# Fitting a nanobody to the helices and strand of ClpS

How does a binder cover a greasy surface while also satisfying the polar groups around it? This site on ClpS, the ATP-dependent Clp protease adapter protein from Neisseriaceae, combines hydrophobic helical side chains, acidic glutamates and a strand offering backbone hydrogen bonds.

The target sequence is: MNNPTTRQDSDTLLQRQETPPLKRYGVFLLNDDYTTMEFVVEVLTEIFMLGEEQAVAVMLLVHHEGKGLCGTYTRDVAQTKQQQVMQRAKAQEFPLQCIVEEV

The starting nanobody is: EVQLVESGGGLVQPGGSLRLSCAASGSTSSFLLLAWYRQAPGKGRELVAGITGSGRTIYADSVKGRFTISRDNAKNTLYLQMNSLRPEDTAVYYCAFFGVSVVSGLPEVYWGQGTLVTVSS

Computed backbone of the complex, before any changes:
């Protein structure tokens, strides 16, 4: 006893194409009144691998503009960086906030 | 790529004035901070003045009231007006443009090659 079968040829074909461009996410530090400038520079050099002059520049932007871009990454990397910052800040009892935004 | 060329340095007597210029050429990106640094013989490089993209200015305490930073966005040029110069202002002055690389997405600093300012009797 045979059951009827529906064939859907177009649904089974996969096109090998270039992957689309990955979405990029910016990781930002936000200004607050309690986190020291020295800690912000330490975070930027150790987590974001910025050179000292780049780290100082981002720190100045955090302080004077309220917000500073640390780098742009894929989603998973950006979230990992954010998590590392938040863990470091918590360990030092600083209220430093780190956000991830699609750019 | 971005290239920065400083000009305006020279020999000046104490109490004198100089105006430094820094012209950017080549491909440009949005810059978030434009700054002047200086390095005296045997010392590290120090921030002198900065101006953010929103126009906020930053000065080292040693130059407040004597130096003025400004920019001309149309000419892509950064200026430092230096008044009431002192012998301790003697240094090589560097401009630095800070932005985010479109290619890497990372913060970058572009440096000029420097211009010498000598303040001496």
């Amino acid at each position: 006893m045979n059951n009827p079968t529906t064939r859907q040829d177009s649904d089974t074909l996969l096109q090998r194409q270039e992957t689309p461009p990955l979405k990029r996410y910016g990781v930002f530090l936000l200004n607050d009144d309690y986190t020291t400038m020295e800690f912000v520079v330490e975070v930027l050099t150790e987590i974001f691998m910025l050179g000292e002059e780049q780290a100082v520049a981002v720190m100045l932007l955090v302080h004077h503009e309220g917000k500073g871009l640390c780098g742009t990454y894929t989603r998973d990397v950006a979230q990992t960086k954010q998590q590392q910052v938040m863990q470091r800040a918590k360990a030092q009892e600083f209220p430093l906030q780190c956000i991830v935004e699609e750019v | 790529e971005v290239q920065l060329v400083e000009s305006g340095g020279g020999l000046v007597q104490p109490g004198g004035s100089l105006r430094l210029s820094c012209a950017a050429s080549g491909s440009t990106s949005s810059f978030l901070l434009l700054a002047w640094y200086r390095q005296a013989p045997g010392k590290g490089r120090e921030l002198v003045a900065g101006i953010t993209g929103s126009g906020r200015t930053i000065y080292a305490d040693s130059v407040k009231g004597r130096f003025t930073i400004s920019r001309d966005n149309a000419k892509n040029t950064l200026y430092l007006q230096m008044n009431s110069l002192r012998p301790e202002d003697t240094a090589v002055y560097y401009c630095a443009f800070f932005g985010v690389s479109v290619v890497s997405g990372l913060p970058e600093v572009y440096w000029g090659q420097g211009t010498l300012v000598t303040v001496s009797s």

All structures and binding outcomes here come from computed models of the complex, not from measurements. Numbering runs sequentially along each chain, without an antibody numbering scheme. Every change is to the binder, and each trial is compared with the template, the best design so far.

## Trial 1: V109L

V109 in CDR3 packs against target Q54. Does lengthening it to leucine reduce binding?

Prediction: Yes, greatly. The model finds no convincing way to dock the variant, so no contacts explain why one extra carbon matters here. The starting design remains the template.

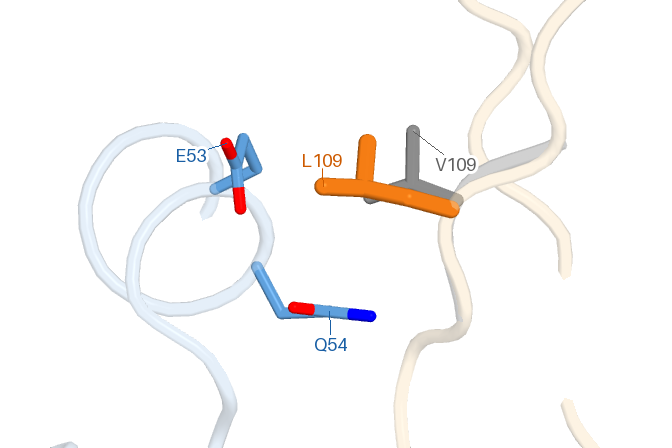
V109L is laid onto the earlier pose near target E53 and Q54, with the old side chain gray, the new one orange and target residues blue. Only one of the repeated predictions is pictured each time, with dashes for its possible hydrogen bonds; the description keeps to bonds found in a majority of the models.

## Trial 2: F98L

F98 in CDR3 lies against target helix residues Q54, A57, V58 and L61. Would leucine help or hurt?

Prediction: Help, and by a lot. L98 packs only on target A57, but the surroundings adjust. Binder L33 leaves A57 and takes over from L32 on target L61, R56 forms a salt bridge with target E65, and L106 reaches target L50. The smaller side chain may let the other loops settle more closely. F98L joins the template.

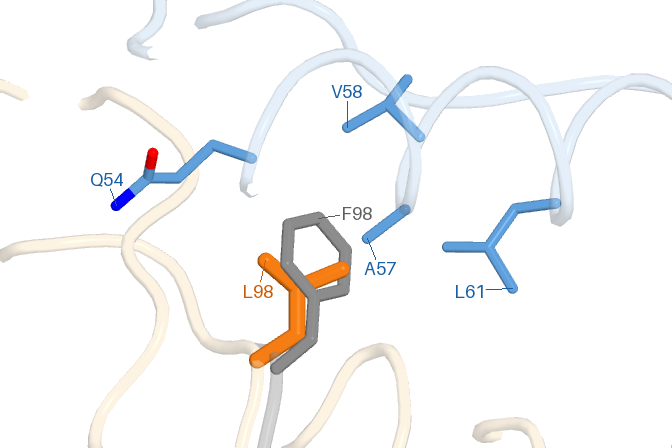
F98L is shown beside target Q54, A57, V58 and L61.

## Trial 3: L106F, P107V and V109T

In CDR3, L106 contacts target L50 and Y73, P107 contacts L50, V58 and C70, and V109 contacts Q54. Would these changes together leave binding unaffected?

Prediction: No, it would drop sharply. F106 keeps only target Y73, V107 trades its packing for a backbone hydrogen bond to Q54, and T109 merely grazes Q54. Binder L98 also leaves target A57. Lost hydrophobic cover is a likely cause, though no single change can be blamed.

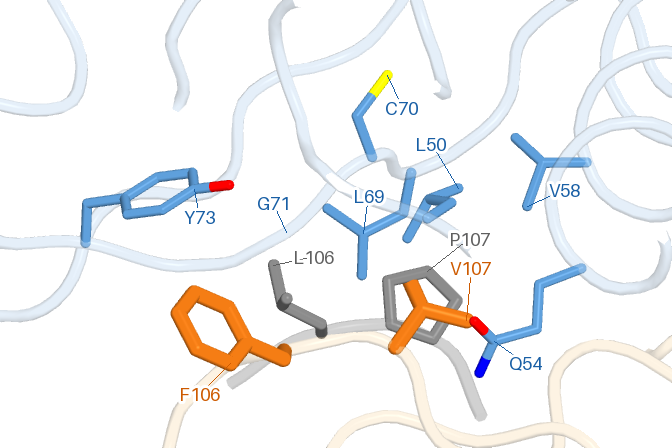
P107V and L106F are shown with target L50, Q54, V58, C70 and Y73.

## Trial 4: I58K, L98Q and G105K

I58 in CDR2 rests on target H64, L98 on target A57, and the backbone of G105 in CDR3 hydrogen-bonds to target T72. Would this more polar variant bind better or worse than the template?

Prediction: Much worse. No reliable complex emerges. Polar groups may be costly to bury at these positions, but their separate effects are unknown.

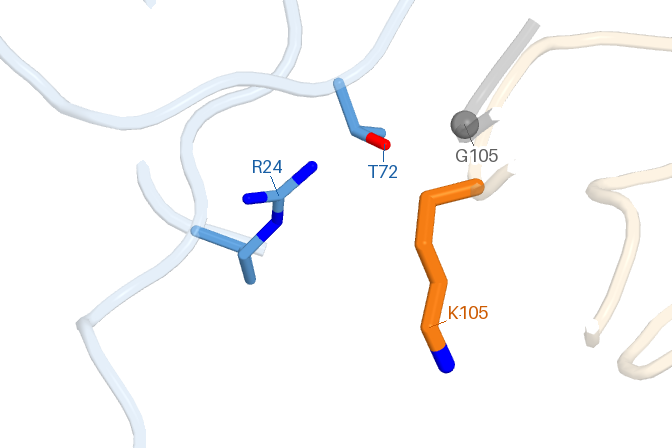
G105K is shown near target R24 and T72.

## Trial 5: L32I

L32 in CDR1 only brushes target L61 and L69. Is its isomer isoleucine a help, a hindrance or neither?

Prediction: A major hindrance. The binding pose becomes uncertain, which such faint contacts do not explain. Branching nearer the backbone may disturb the loop's shape.

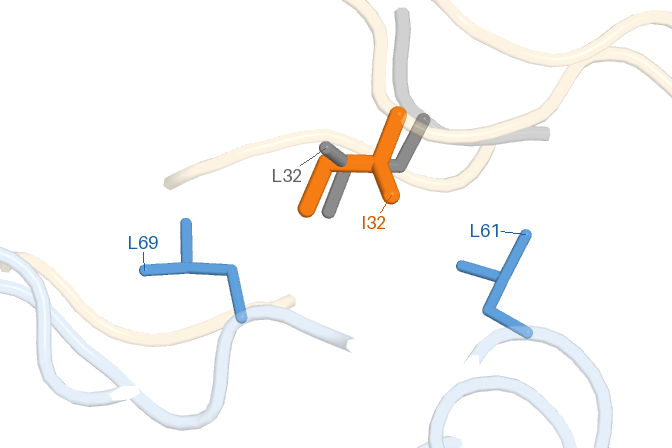
L32I is shown near target L61 and L69.

## Trial 6: L106G

L106 packs on target L50 and Y73. Does removing its side chain reduce binding?

Prediction: Yes, it does. G106 only skims the target strand, and G105 loses its backbone pairing with target T72. Binder R45 gains contact with target E53, and P107 with Q54 and L69, apparently without compensating. The leucine probably helps seat CDR3 against the strand.

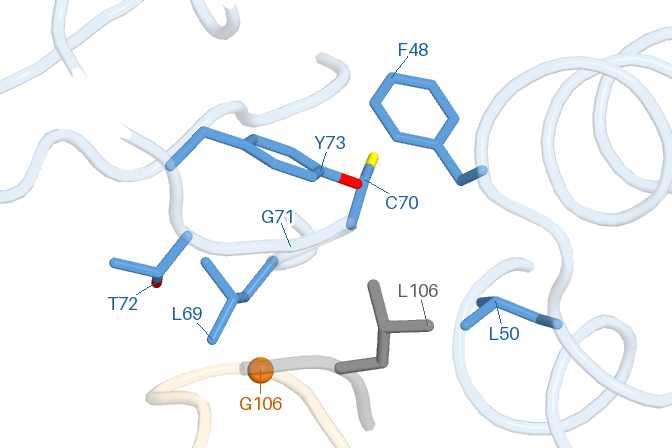
L106G is shown with target L50, Y73 and the strand residues between L69 and T72.

## Trial 7: I58V

I58 leans on target H64. Would valine, one carbon shorter, help or hurt?

Prediction: Hurt. V58 of the binder still packs on target H64, so the contacts give no clear reason. It may cover the ring less fully.

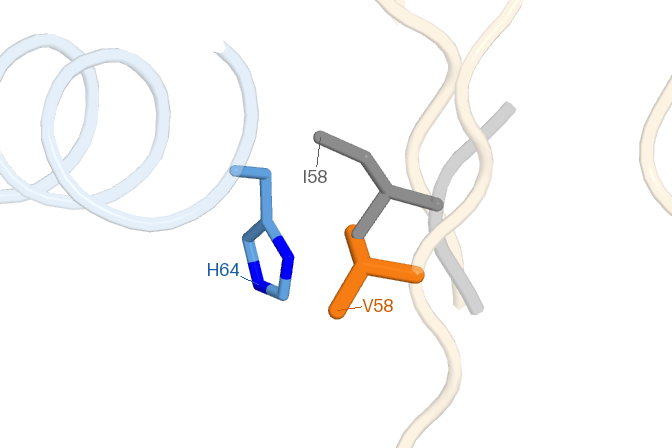
I58V is shown against target H64.

## Trial 8: I58A

Alanine removes most of the I58 side chain that meets target H64. Is it true that binding would be unaffected?

Prediction: No, it would fall. A58 touches target L60 and H64, while binder L32 and L98 gain target L61 and L33 gains A57. Touching more residues need not mean a better fit. Both shorter replacements suggest that isoleucine's bulk is useful.

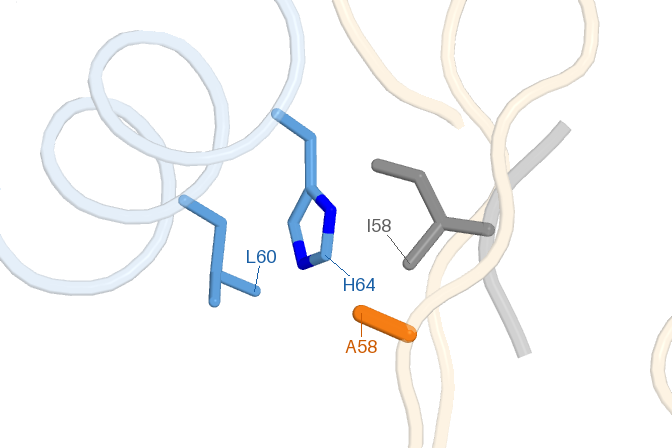
I58A is shown with target L60 and H64.

## Trial 9: L33V, S54E and L98F

L33 in CDR1 packs on target L61, S54 in CDR2 hydrogen-bonds to target E65, and L98 touches target A57. Would this variant bind better or worse than the template?

Prediction: Far worse. The pose shifts, with V33 still on target L61 and F98 on E53 and A57. Binder E54 sits beside the like-charged target E65, which loses both its packing with T52 and its salt bridge with R56. Repulsion plausibly contributes, but this trial also undoes the favorable F98L.

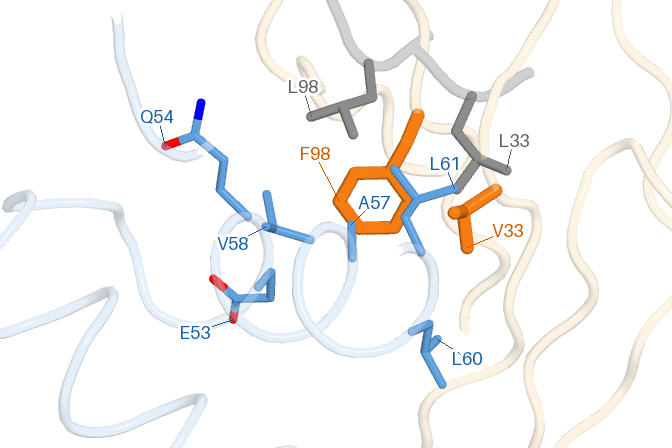
L98F and L33V are shown with target E53, A57 and L61.

## Trial 10: T52Y

T52 in CDR2 packs on target L61 and E65 and hydrogen-bonds to E65. What is the verdict on tyrosine: help, hindrance or neither?

Prediction: A severe hindrance. No dependable docking is found. The ring is probably too large for a spot where threonine supplies both a methyl group and a nearby hydroxyl.

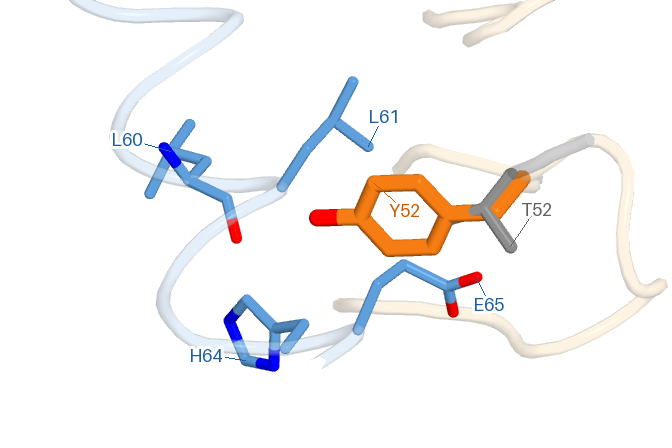
T52Y is laid onto the earlier pose among target L60, L61, H64 and E65.

## Trial 11: V102E, L106G and P107V

V102 in CDR3 has no lasting target contact, while L106 and P107 together cover target L50, V58, C70 and Y73. Do these changes reduce binding?

Prediction: Yes. Neither E102 nor G106 holds a contact, and V107 keeps only target C70. Binder L33 leaves target L61, and L98 moves from A57 to Q54. L106G is unfavorable alone and could account for the loss.

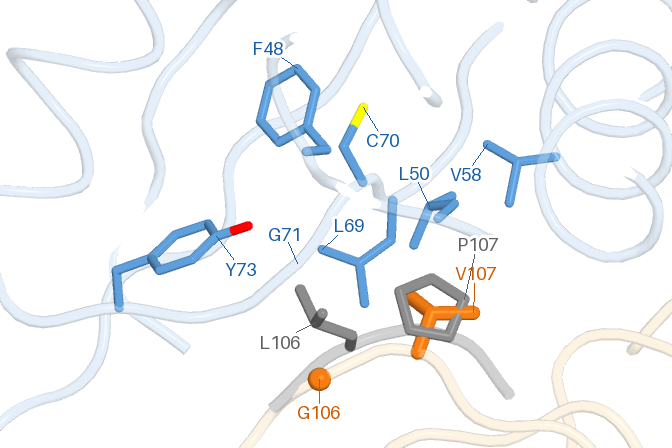
P107V and L106G are shown with target L50, V58, C70 and Y73.

## Trial 12: P107I

P107 nestles among target L50, V58 and C70. Would isoleucine help or hurt?

Prediction: Hurt. I107 packs on target L50, L69, C70 and G71, and its backbone hydrogen-bonds to Q54. However, the pose shifts, and binder L33, L98 and L106 lose target L61, A57 and L50, respectively. Proline's compact ring may hold the loop where its neighbors fit best.

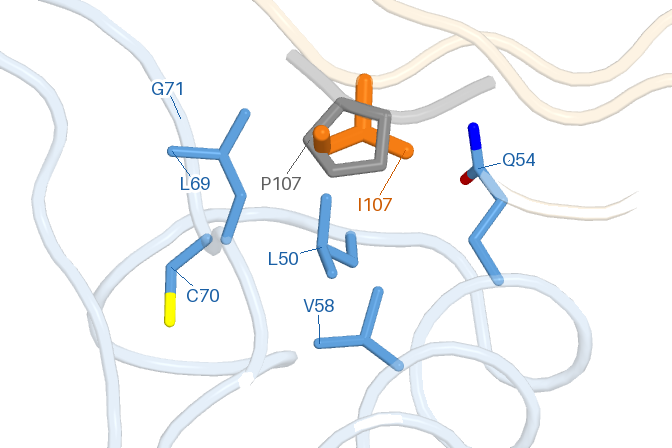
P107I is shown among target L50, Q54, V58, L69, C70 and G71.

## Trial 13: S30G, R56K and V109L

S30 in CDR1 makes no steady target contact. R56 in CDR2 hydrogen-bonds to the backbone of target H64 and pairs with E65, while V109 packs on target Q54. Would these changes leave binding unaffected?

Prediction: No, it would rise. G30 remains out of contact, and K56 keeps the hydrogen bond without the salt bridge. L109 spans target E53 and Q54, and framework R45 forms a salt bridge with E53.

No one change can take the credit. V109L is strongly unfavorable in trial 1, so its effect seems to depend on context, perhaps on room left by F98L. All three changes enter the template.

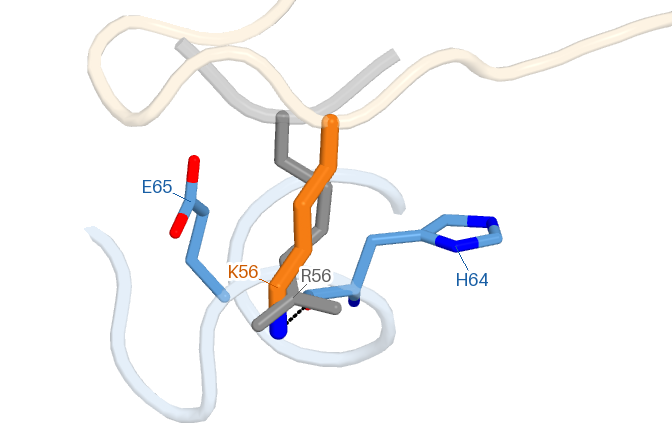
R56K is shown beside target H64 and E65.

## Trial 14: S54D, V100A and L106I

S54 hydrogen-bonds to target E65, V100 in CDR3 grazes target L69, and L106 packs on target L50 and Y73. Would this variant bind better or worse than the new template?

Prediction: Worse. D54 puts negative charge beside target E65, although its backbone and that of G53 hydrogen-bond to it. A100 still grazes target L69, and I106 loses Y73. Binder K56 loses its bond to target H64, and G105 one bond to T72. Repulsion and poorer packing may both contribute.

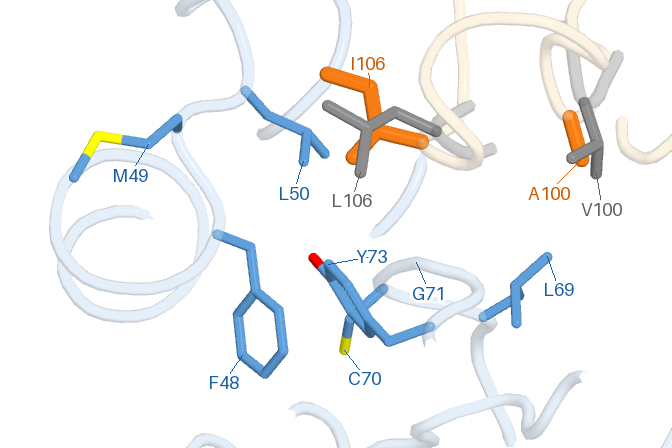
L106I and V100A are shown with target L50, L69 and Y73.

## Trial 15: L32R, G105R and E108P

L32 lightly touches target L61, G105 bonds to target T72, and E108 in CDR3 brushes target Q54. Are these changes a help, a hindrance or neither?

Prediction: A large hindrance. The model cannot place the variant with confidence. Two bulky charges and a backbone-restricting proline arrive together, leaving the cause unresolved.

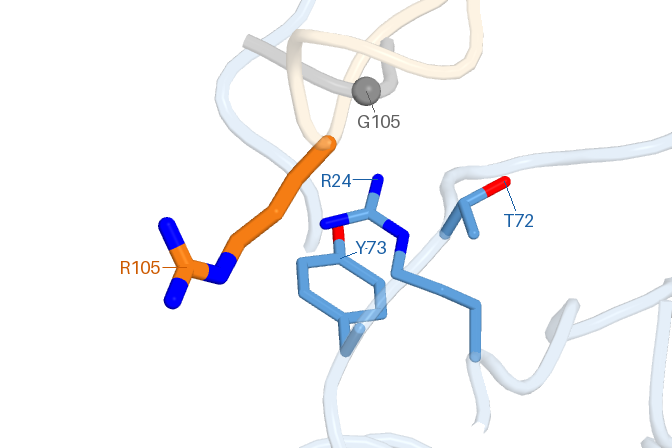
G105R is shown near target R24, T72 and Y73.

## Trial 16: T52Y, V100E and P107W

T52 contacts target L61 and E65, V100 skims target L69, and P107 packs on target V58 and C70. Does adding two aromatic rings and an acid reduce binding?

Prediction: Yes, drastically. No trustworthy pose appears. T52Y does this alone in trial 10, so little can be learned about the other changes.

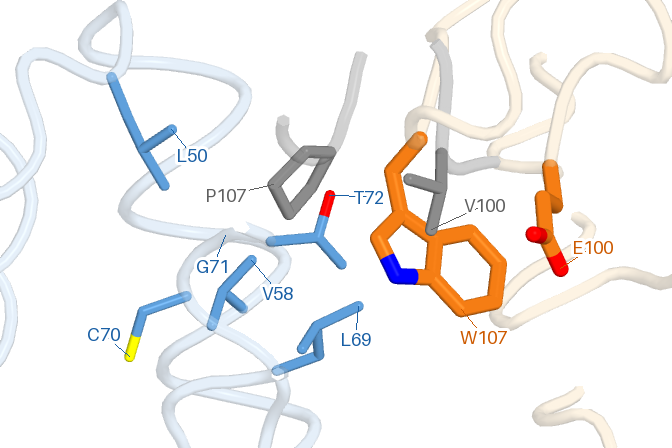
P107W and V100E are laid onto the earlier pose near target V58, L69 and C70.

## Trial 17: G105P

The G105 backbone hydrogen-bonds to target T72, including to its main chain. Would proline help or hurt?

Prediction: Hurt, badly. P105 retains the main-chain pairing and packs on target Y73, but loses the other bond to T72. Binder P107 leaves target V58, and R45 loses its salt bridge with E53. Glycine probably permits a loop shape that proline, rigid and lacking an amide hydrogen, cannot match.

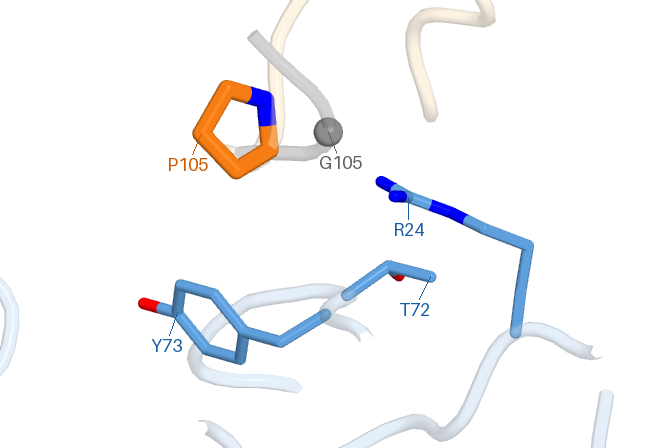
G105P is shown with target R24, T72 and Y73.

## The resulting design

The best design comes from trial 13 and carries S30G, R56K, F98L and V109L. It has a confidently modelled interface and is predicted to bind far better than the starting nanobody.

Its sequence is: EVQLVESGGGLVQPGGSLRLSCAASGSTSGFLLLAWYRQAPGKGRELVAGITGSGKTIYADSVKGRFTISRDNAKNTLYLQMNSLRPEDTAVYYCAFLGVSVVSGLPELYWGQGTLVTVSS

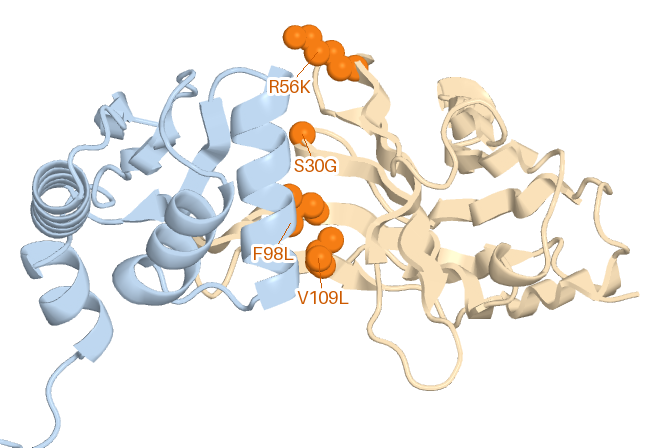
The final complex shows the target in pale blue and the binder in pale orange, with side chains that differ from the start as orange spheres.

## What this target wants

Along the target strand, the predictions favor glycine at binder position 105 to bond with T72, followed by leucine at 106 and proline at 107 to cover target L50, Y73, V58 and C70.

Against the helices, they favor leucine over phenylalanine at 98, and retain L33 on target L61 and a full-sized isoleucine at 58 on target H64. Binder L109, supported only in combination, joins framework R45 and W111 around target E53.

Near target E65, they favor small hydroxyl side chains at binder positions 52 and 54, with K56 bonding to the backbone of target H64.

They argue against tyrosine at 52, isoleucine at 32, shortening 58 and replacing any of residues 105 to 107. Acids at 54 also look unfavorable, though they appear only alongside other changes. Extra local contacts repeatedly fail to raise predicted binding, so the fit of the whole interface is the better guide.